# Varying a minibinder against a universal stress protein

The binder covers a largely nonpolar surface on a universal stress protein from Planctomycetota: a strand near the end of the chain, the helices beside it and the N-terminal loop, with several charged side chains around the rim.

Target sequence: MNWFAKKKVLVPVDFSEESFTAVDSALALVENASDLTIVYVLQDLSPMEPGELWQTVDSESRIKHAIKALRERLSDARYREVQMDVVIGDPGHEIAAVAEREGCDLIVLPSHGRTGIKRMLIGSVAERVVRLAHCPVLVLRS

Starting binder, 91 residues: VDELVDILAAVLSVLVFDADDDDSDSEEEIYVVFPSHRDRRKPLWIRLILTGNRVYIAFEDREGRLHYLSDPIEDKDSLREAVEEPYEEFQ

This is the structural model for those sequences.
Amino acid sequence: MNWFAKKKVLVPVDFSEESFTAVDSALALVENASDLTIVYVLQDLSPMEPGELWQTVDSESRIKHAIKALRERLSDARYREVQMDVVIGDPGHEIAAVAEREGCDLIVLPSHGRTGIKRMLIGSVAERVVRLAHCPVLVLRS
Amino acid sequence: VDELVDILAAVLSVLVFDADDDDSDSEEEIYVVFPSHRDRRKPLWIRLILTGNRVYIAFEDREGRLHYLSDPIEDKDSLREAVEEPYEEFQ
């Protein structure tokens, strides 16, 4: 059986270039762009996020701004059918929860960049996702 | 085992063998991490290795210590043969 046929893939992003590189890798894995979901997790207590204005802090407004930012960053036609989700909470828990709720068969995590880190001790979010996920996790490191 | 083999084969086909030739000399680390039914704090880390125009599978712990290294992987059957026994020992 072709594993990628009818499979759903989740990619968490944090607006790093590494996370968007992971999106492109995941897009190559899925049969259709609509089978790829991007999740961005907003922290519950994040009063000072870079680039945010203090005009409103309600959850729905934060989610709408984040979705708009994702769509602007991923405006190329190849991303038009990619699903986008924004949730608020603890990144490790929320990523695993979204993957289970959406029936994802694979989570794709971005790797660390080229900062010269050879450590196998990855970030706490990735380790938490690996521990909590119901499905396999593809980790891209370079 | 079947899901493990299918996922690894697909990732190798798409992300390793179909990669752009301009990037063929870069060293990439690609892991597929499988949840453990016995201890969710000890998932299985499987590294996909491309060296010398050959593909290998390694089982590593979270700290990167090597626990198993396969013979070269040439097709899906050799992939299954390489991982079946080590995977059963992990479970």
């Amino acid at each position: 059986m072709n594993w990628f046929a009818k499979k759903k893939v989740l990619v968490p992003v944090d607006f790093s270039e590494e996370s968007f590189t992971a999106v492109d890798s995941a897009l190559a894995l899925v049969e259709n762009a609509s089978d790829l979901t991007i999740v961005y997790v907003l922290q519950d207590l994040s009063p000072m996020e870079p680039g945010e204005l203090w005009q409103t802090v309600d959850s729905e407004s934060r989610i709408k701004h984040a979705i708009k930012a994702l769509r602007e960053r991923l405006s190329d036609a190849r991303y038009r059918e990619v699903q986008m989700d924004v949730v608020i909470g603890d990144p490790g828990h929320e990523i695993a929860a979204v993957a289970e709720r959406e029936g994802c068969d694979l989570i794709v995590l971005p790797s660390h960049g080229r900062t010269g880190i050879k450590r196998m001790l990855i970030g706490s979010v990735a380790e938490r996702v690996v521990r909590l996920a119901h499905c396999p996790v593809l980790v891209l490191r370079s | 085992v079947d899901e493990l083999v299918d996922i690894l084969a697909a990732v190798l086909s798409v992300l390793v063998f179909d990669a752009d030739d301009d990037d063929s000399d870069s060293e990439e680390e690609i892991y597929v991490v499988f949840p453990s039914h016995r201890d969710r704090r000890k998932p299985l880390w499987i590294r996909l290795i491309l060296t010398g125009n050959r593909v290998y599978i390694a089982f590593e712990d979270r700290e990167g210590r090597l626990h198993y290294l396969s013979d070269p992987i040439e097709d899906k059957d050799s992939l299954r043969e390489a991982v079946e026994e080590p995977y059963e020992e992990f479970q």

All structures and binding effects described here are computed, and none is measured. Each variant is made from, and compared with, the best design so far, called the parent.

## V11E/L15I/F34L

Q: In the binder's first helix, V11 rests on target L138 and L15 on target S25 and L29. In its first strand, F34 meets target P136. What does V11E/L15I/F34L do?

A: It is predicted to diminish binding sharply, and the parent stays. No reliable complex emerges. A charge placed against target L138 is a likely cause, though the changes are not tested separately.

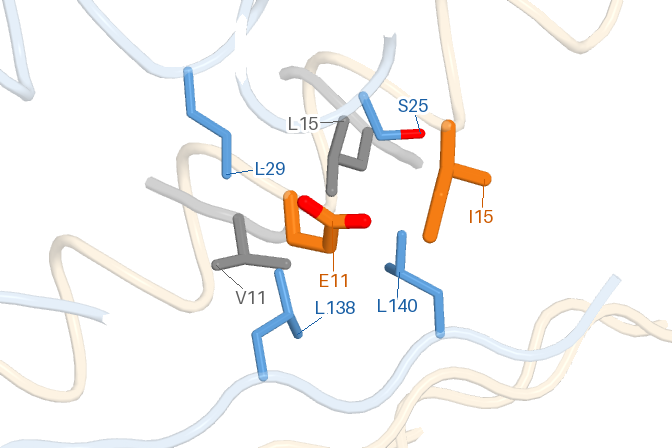
V11E and L15I, old side chains gray and new ones orange, with target S25, L29, L138 and L140 in blue. Dashes in these pictures mark polar contacts in a single prediction; the discussion ignores those that don't recur across predictions.

## V14M/I30Y/R41E

Q: Binder helix residue V14 touches target A28 and L29, strand residue I30 lies on target L140, and loop residue R41 grazes target R131. How does V14M/I30Y/R41E fare?

A: The modelled interface deteriorates, so the changes are dropped. M14 keeps its partners, Y30 also reaches target R141, and E41 forms a salt bridge with target R131. However, binder L15 loses its packing, and binder E29 its backbone hydrogen bond to target R141. The bulkier side chains may displace their neighbours.

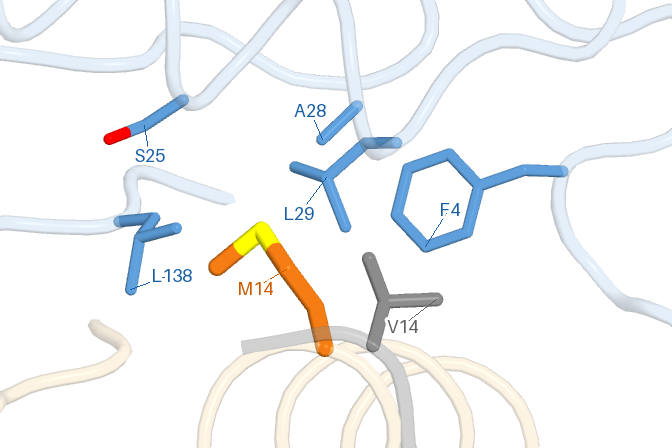
V14M with target F4, S25, A28, L29 and L138.

## D6L/R41E/R62H

Q: Binder helix residue D6 leans on target W3. In the binder's loops, R41 brushes target R131 and R62 pairs with target E127. What follows from D6L/R41E/R62H?

A: Predicted binding diminishes, and the parent is kept. L6 still meets target W3, E41 only skims target R131, and H62 has no lasting partner. Binder Y31 gains packing with target V139, but binder E29 and I30 lose theirs with target R141 and L140. That loosening along the strand may contribute.

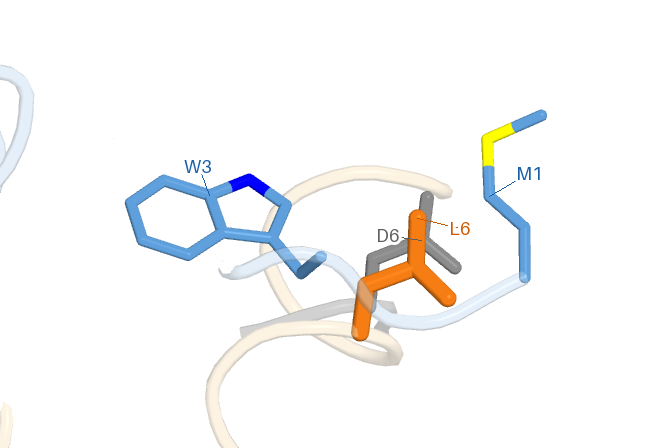
D6L with target M1 and W3.

## E29Q/Y31L/P35N

Q: Binder strand residue E29 holds target R141 by backbone and salt bridge. Y31 touches target M120 and R141 and bonds to the V139 backbone, while loop residue P35 sits on target C135. What about E29Q/Y31L/P35N?

A: Predicted binding is about the same, and the parent remains. The binder shifts, leaving Q29 scarcely touching the target and breaking binder R62's salt bridge. L31 keeps the backbone bond and nestles against target V139, and N35 hydrogen-bonds to the backbone of target A133 and C135. Gains plausibly offset losses.

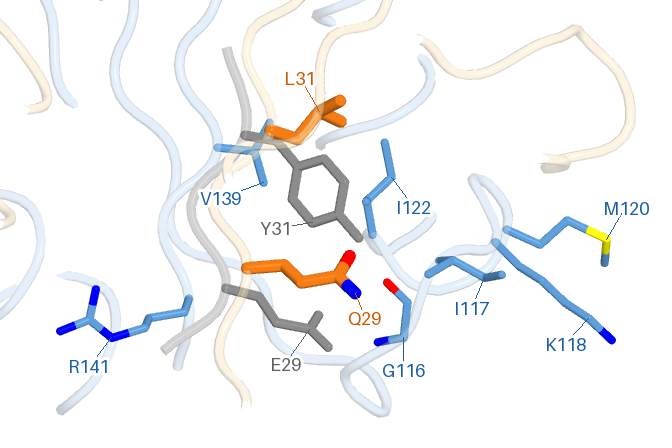
Y31L and E29Q with target G116, I117, K118, M120, I122, V139 and R141.

## D6V/V14E/I30Q

Q: Binder D6 contacts target W3, V14 target A28 and L29, and I30 target L140. How does D6V/V14E/I30Q compare with the parent?

A: The modelled interface deteriorates severely, and the variant is set aside. Its placement is too uncertain to assign contacts. Glutamate and glutamine probably suit the target's leucines poorly, since burying polar groups costs them their bonds to water.

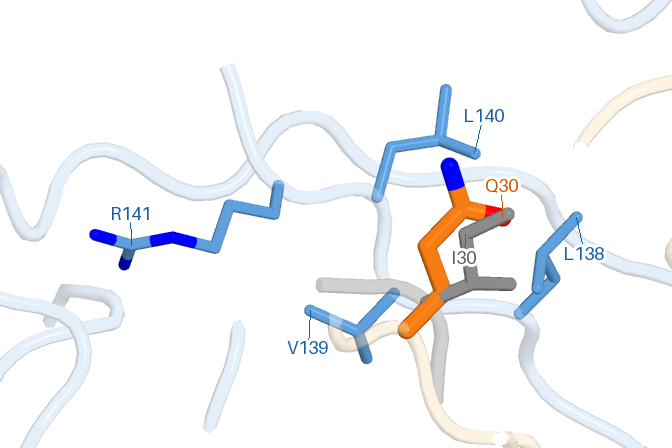
I30Q with target L138, V139, L140 and R141.

## D6L/E28W/W45V

Q: Binder D6 touches target W3, first-strand E28 grazes target R141, and second-strand W45 covers target I122 and V130. What is expected of D6L/E28W/W45V?

A: Binding is predicted to diminish greatly, leaving the parent in place. No dependable arrangement is found. Valine may be too small to cover the nonpolar patch under tryptophan, although the added bulk at binder position 28 could also interfere.

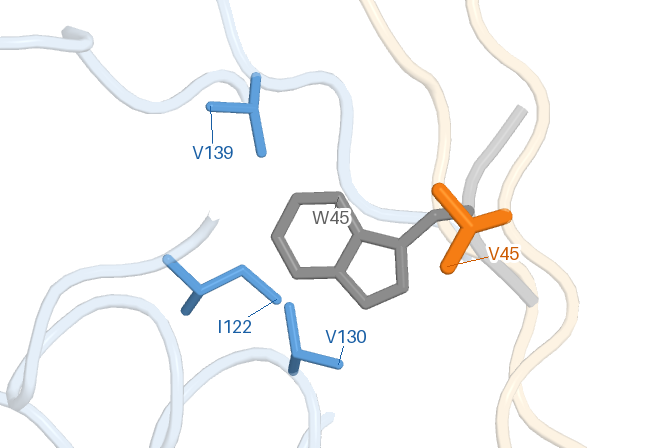
W45V with target I122, V130 and V139.

## A10I/I30L/V32K

Q: Binder helix residue A10 faces target F4. On the binder's strand, I30 meets target L140, and V32 lightly touches target P136, V137 and L138. What does A10I/I30L/V32K bring?

A: The modelled interface deteriorates badly, and nothing is carried forward. Without a trustworthy complex, the reasons are guesses: isoleucine may crowd target F4, and lysine brings charge to a nonpolar stretch.

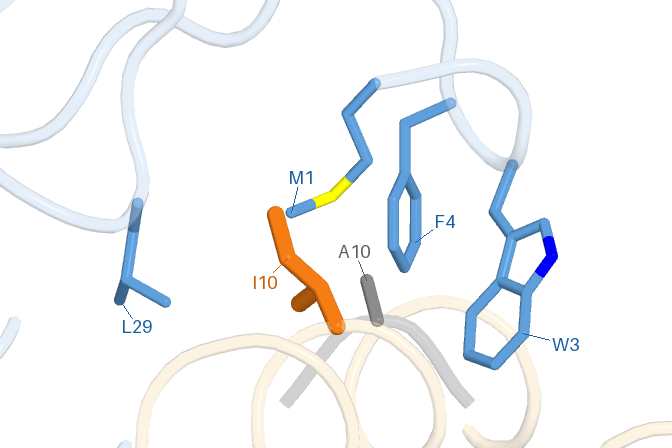
A10I with target M1, W3, F4 and L29.

## D22E/Y31F

Q: Binder loop residue D22 has no steady partner, while Y31 lies against target M120 and R141 and bonds to the V139 backbone. How does D22E/Y31F fare?

A: It is predicted to boost binding and becomes the parent. F31 keeps the backbone bond and now rests on target V139, E22 stays free, and binder P43 leaves target V130. Shedding the hydroxyl may let the ring settle better, but a contribution from D22E cannot be excluded.

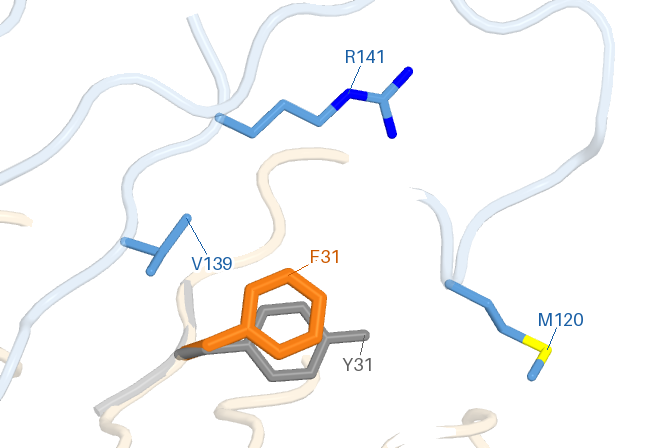
Y31F with target M120, V139 and R141.

## E3R/R47W

Q: Binder helix residue E3 lies against target W3, and second-strand R47 makes no lasting contact. What happens with E3R/R47W?

A: Predicted binding diminishes steeply, so the D22E/Y31F parent stays. The binder cannot be placed with confidence, and contacts do not reveal whether the charge reversal or the large new ring is responsible.

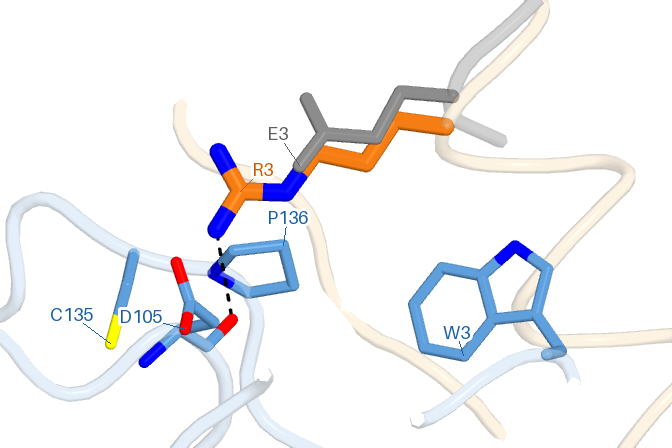
E3R with target W3, D105, C135 and P136.

## V14M/P35V

Q: Binder V14 sits against target A28 and L29, and P35 against target C135 and P136. What does V14M/P35V do?

A: The modelled interface deteriorates greatly, and both changes are discarded. The binder shifts: M14 keeps its partners, V35 moves to target V130, and binder V32 and W45 gain target L138 and M120, respectively. As in the earlier V14M variant, binder L15's packing and E29's backbone bond vanish, suggesting that methionine is too long here.

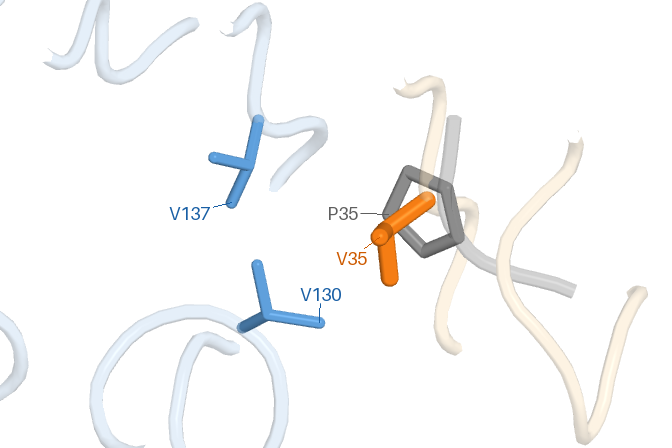
P35V with target V130 and V137, the old binder overlaid on the new pose.

## L15E/I30M/E63R

Q: Binder L15 touches target S25 and L29, I30 touches target L140, and loop residue E63 has no regular partner. What is the effect of L15E/I30M/E63R?

A: The variant is predicted to diminish binding and is not kept. M30 spans target L138 and L140, but E15 only brushes target S25 and L140, and binder E29 loses its backbone bond. Glutamate probably cannot replace leucine's nonpolar packing.

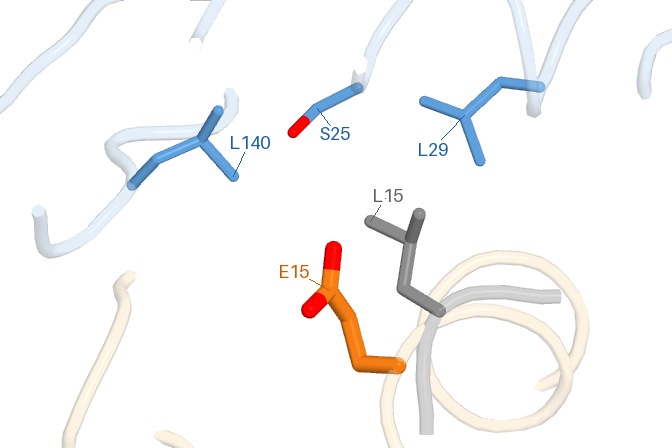
L15E with target S25, L29 and L140.

## V14L/L15S

Q: Binder helix neighbours V14 and L15 together cover target S25, A28 and L29. How does V14L/L15S turn out?

A: A large deterioration of the modelled interface leaves the parent standing. No convincing complex forms. Small, polar serine likely leaves target L29 uncovered, and the differently branched leucine at position 14 may add strain.

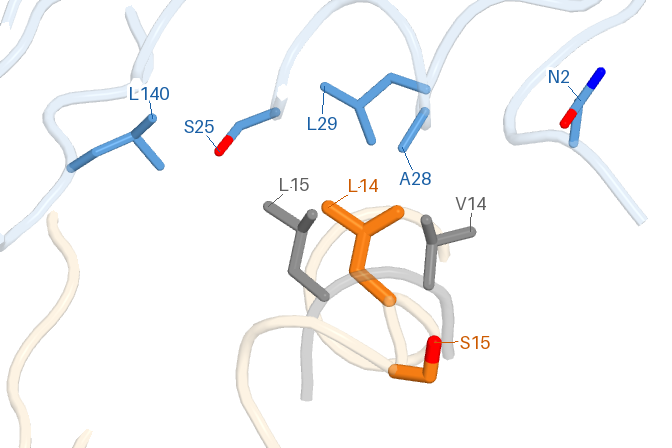
V14L and L15S with target N2, S25, A28, L29 and L140.

## V33I/R62P

Q: Binder strand residue V33 touches target V130 and bonds to the V137 backbone, while R62 forms a salt bridge with target E127 near the like-charged target R131. What comes of V33I/R62P?

A: Predicted binding hardly moves, and the parent is retained. I33 keeps both interactions, P62 has no steady contact, and binder W45 leaves target V130. The salt bridge may be worth little because repulsion accompanies it.

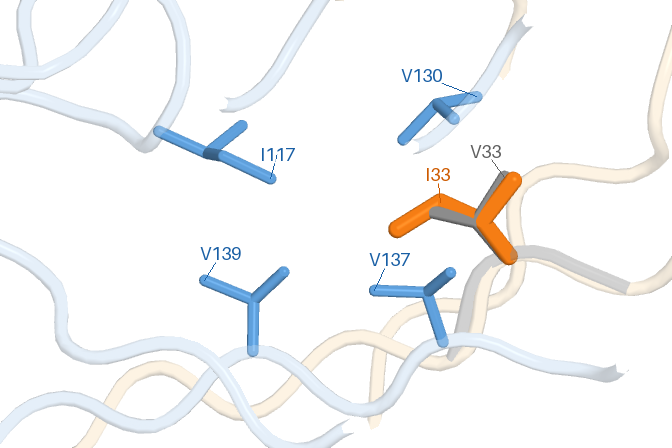
V33I with target I117, V130, V137 and V139.

## I7L/A9M/V14I

Q: Along the binder's helix, I7 meets target W3 and P136, A9 has no stable contact, and V14 meets target A28 and L29. What about I7L/A9M/V14I?

A: The modelled interface holds level, and the changes are not adopted. L7 adds target F4, I14 keeps its partners, M9 stays free, and binder E3 loses target W3. These similar nonpolar shapes at positions 7 and 14 appear tolerated.

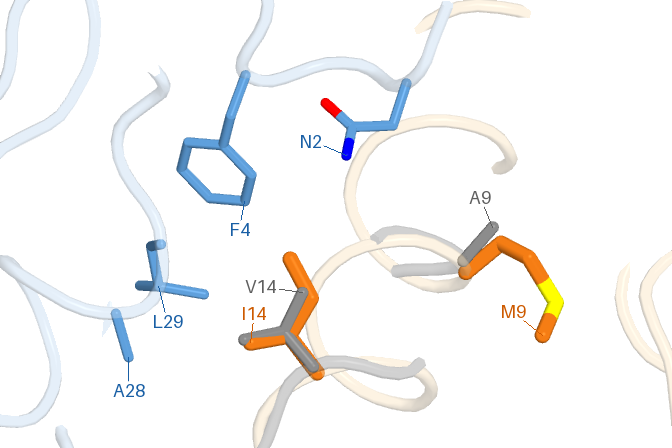
V14I and A9M with target N2, F4, A28 and L29.

## E27P/F31Q/V33I

Q: Binder loop residue E27 grazes target R141. F31 rests on target V139 and bonds to its backbone, and V33 engages target V130 and V137. What does E27P/F31Q/V33I do?

A: It is predicted to boost binding greatly and becomes the parent. Q31 keeps only the backbone bond, I33 keeps both partners, and P27 skims target L140 and R141. Binder L15 gains target L140, while binder E28 gains a backbone bond to target R141 and contact with S142. Proline may steady the entry to the strand and extend the pairing, though no change can be credited alone.

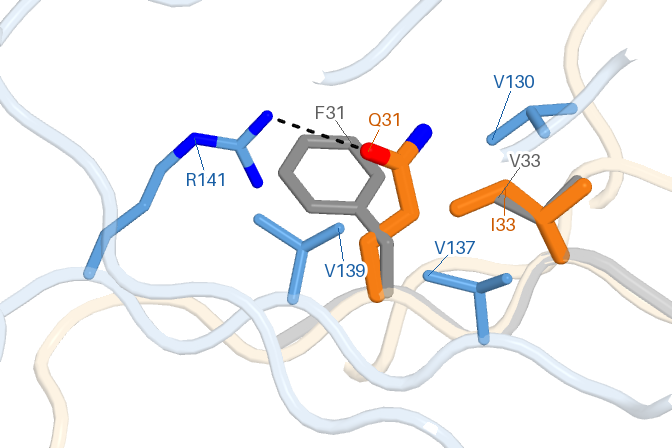
F31Q and V33I with target V130, V137, V139 and R141.

## S26A/S36I

Q: Binder loop residues S26 and S36 flank the first strand, neither in steady contact with the target. How does S26A/S36I fare?

A: The modelled interface deteriorates sharply, and the parent stays. Neither new residue engages the target, yet binder E28 loses target S142 and binder E29 its salt bridge to target R141. Direct contacts do not explain this; the serines may help shape the loops.

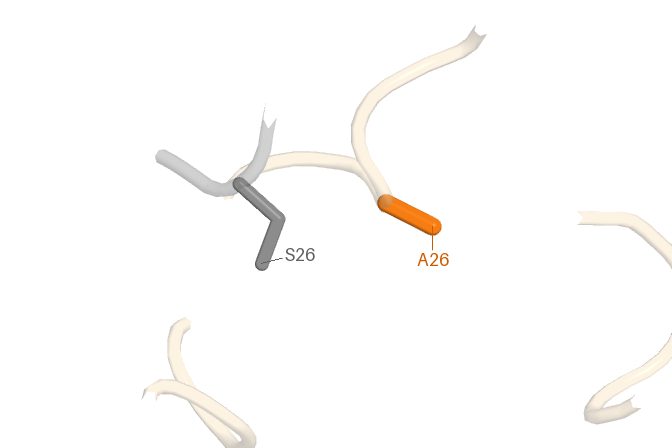
S26A, the old binder overlaid on the new pose, with no target residue near enough to draw.

## What the predictions favor

The best design overall carries D22E/E27P/Y31Q/V33I. Its interface is modelled confidently, and it is predicted to bind far better than the start.

Final sequence: VDELVDILAAVLSVLVFDADDEDSDSPEEIQVIFPSHRDRRKPLWIRLILTGNRVYIAFEDREGRLHYLSDPIEDKDSLREAVEEPYEEFQ

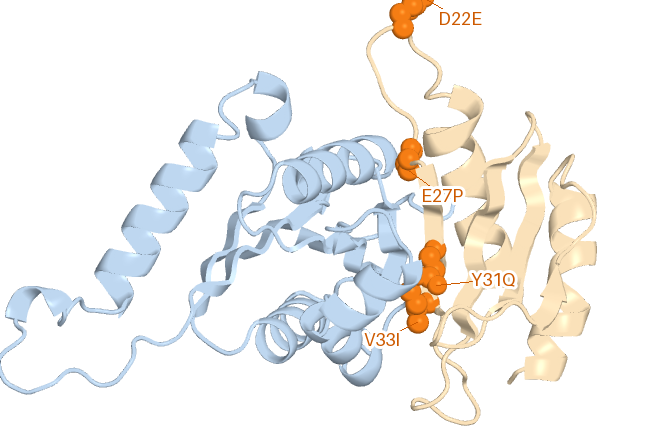
The whole final complex, target pale blue and binder pale orange, with side chains that differ from the start as orange spheres.

The predictions favor a binder strand paired with the target's, through backbone bonds from binder positions 28, 29, 31 and 33 to target R141, V139 and V137. Position 31 accepts varied side chains, and position 33 takes valine or isoleucine. Binder E29 complements target R119 and R141, and proline at 27 accompanies the longest pairing.

Around that strand, they favor fitted nonpolar residues in the binder: isoleucine or leucine at 7, alanine at 10, valine at 11, valine or isoleucine at 14, leucine at 15 and isoleucine at 30. Binder F34 covers target P136, and W45 covers target M120 and V130. Binder R62's salt bridge appears dispensable.

Because the changes come in groups, the cautions are inferences. The predictions argue against charge at binder positions 11, 14, 15 and 32, methionine at 14, small side chains at 15 and 45, and replacing both serines at 26 and 36 with nonpolar residues.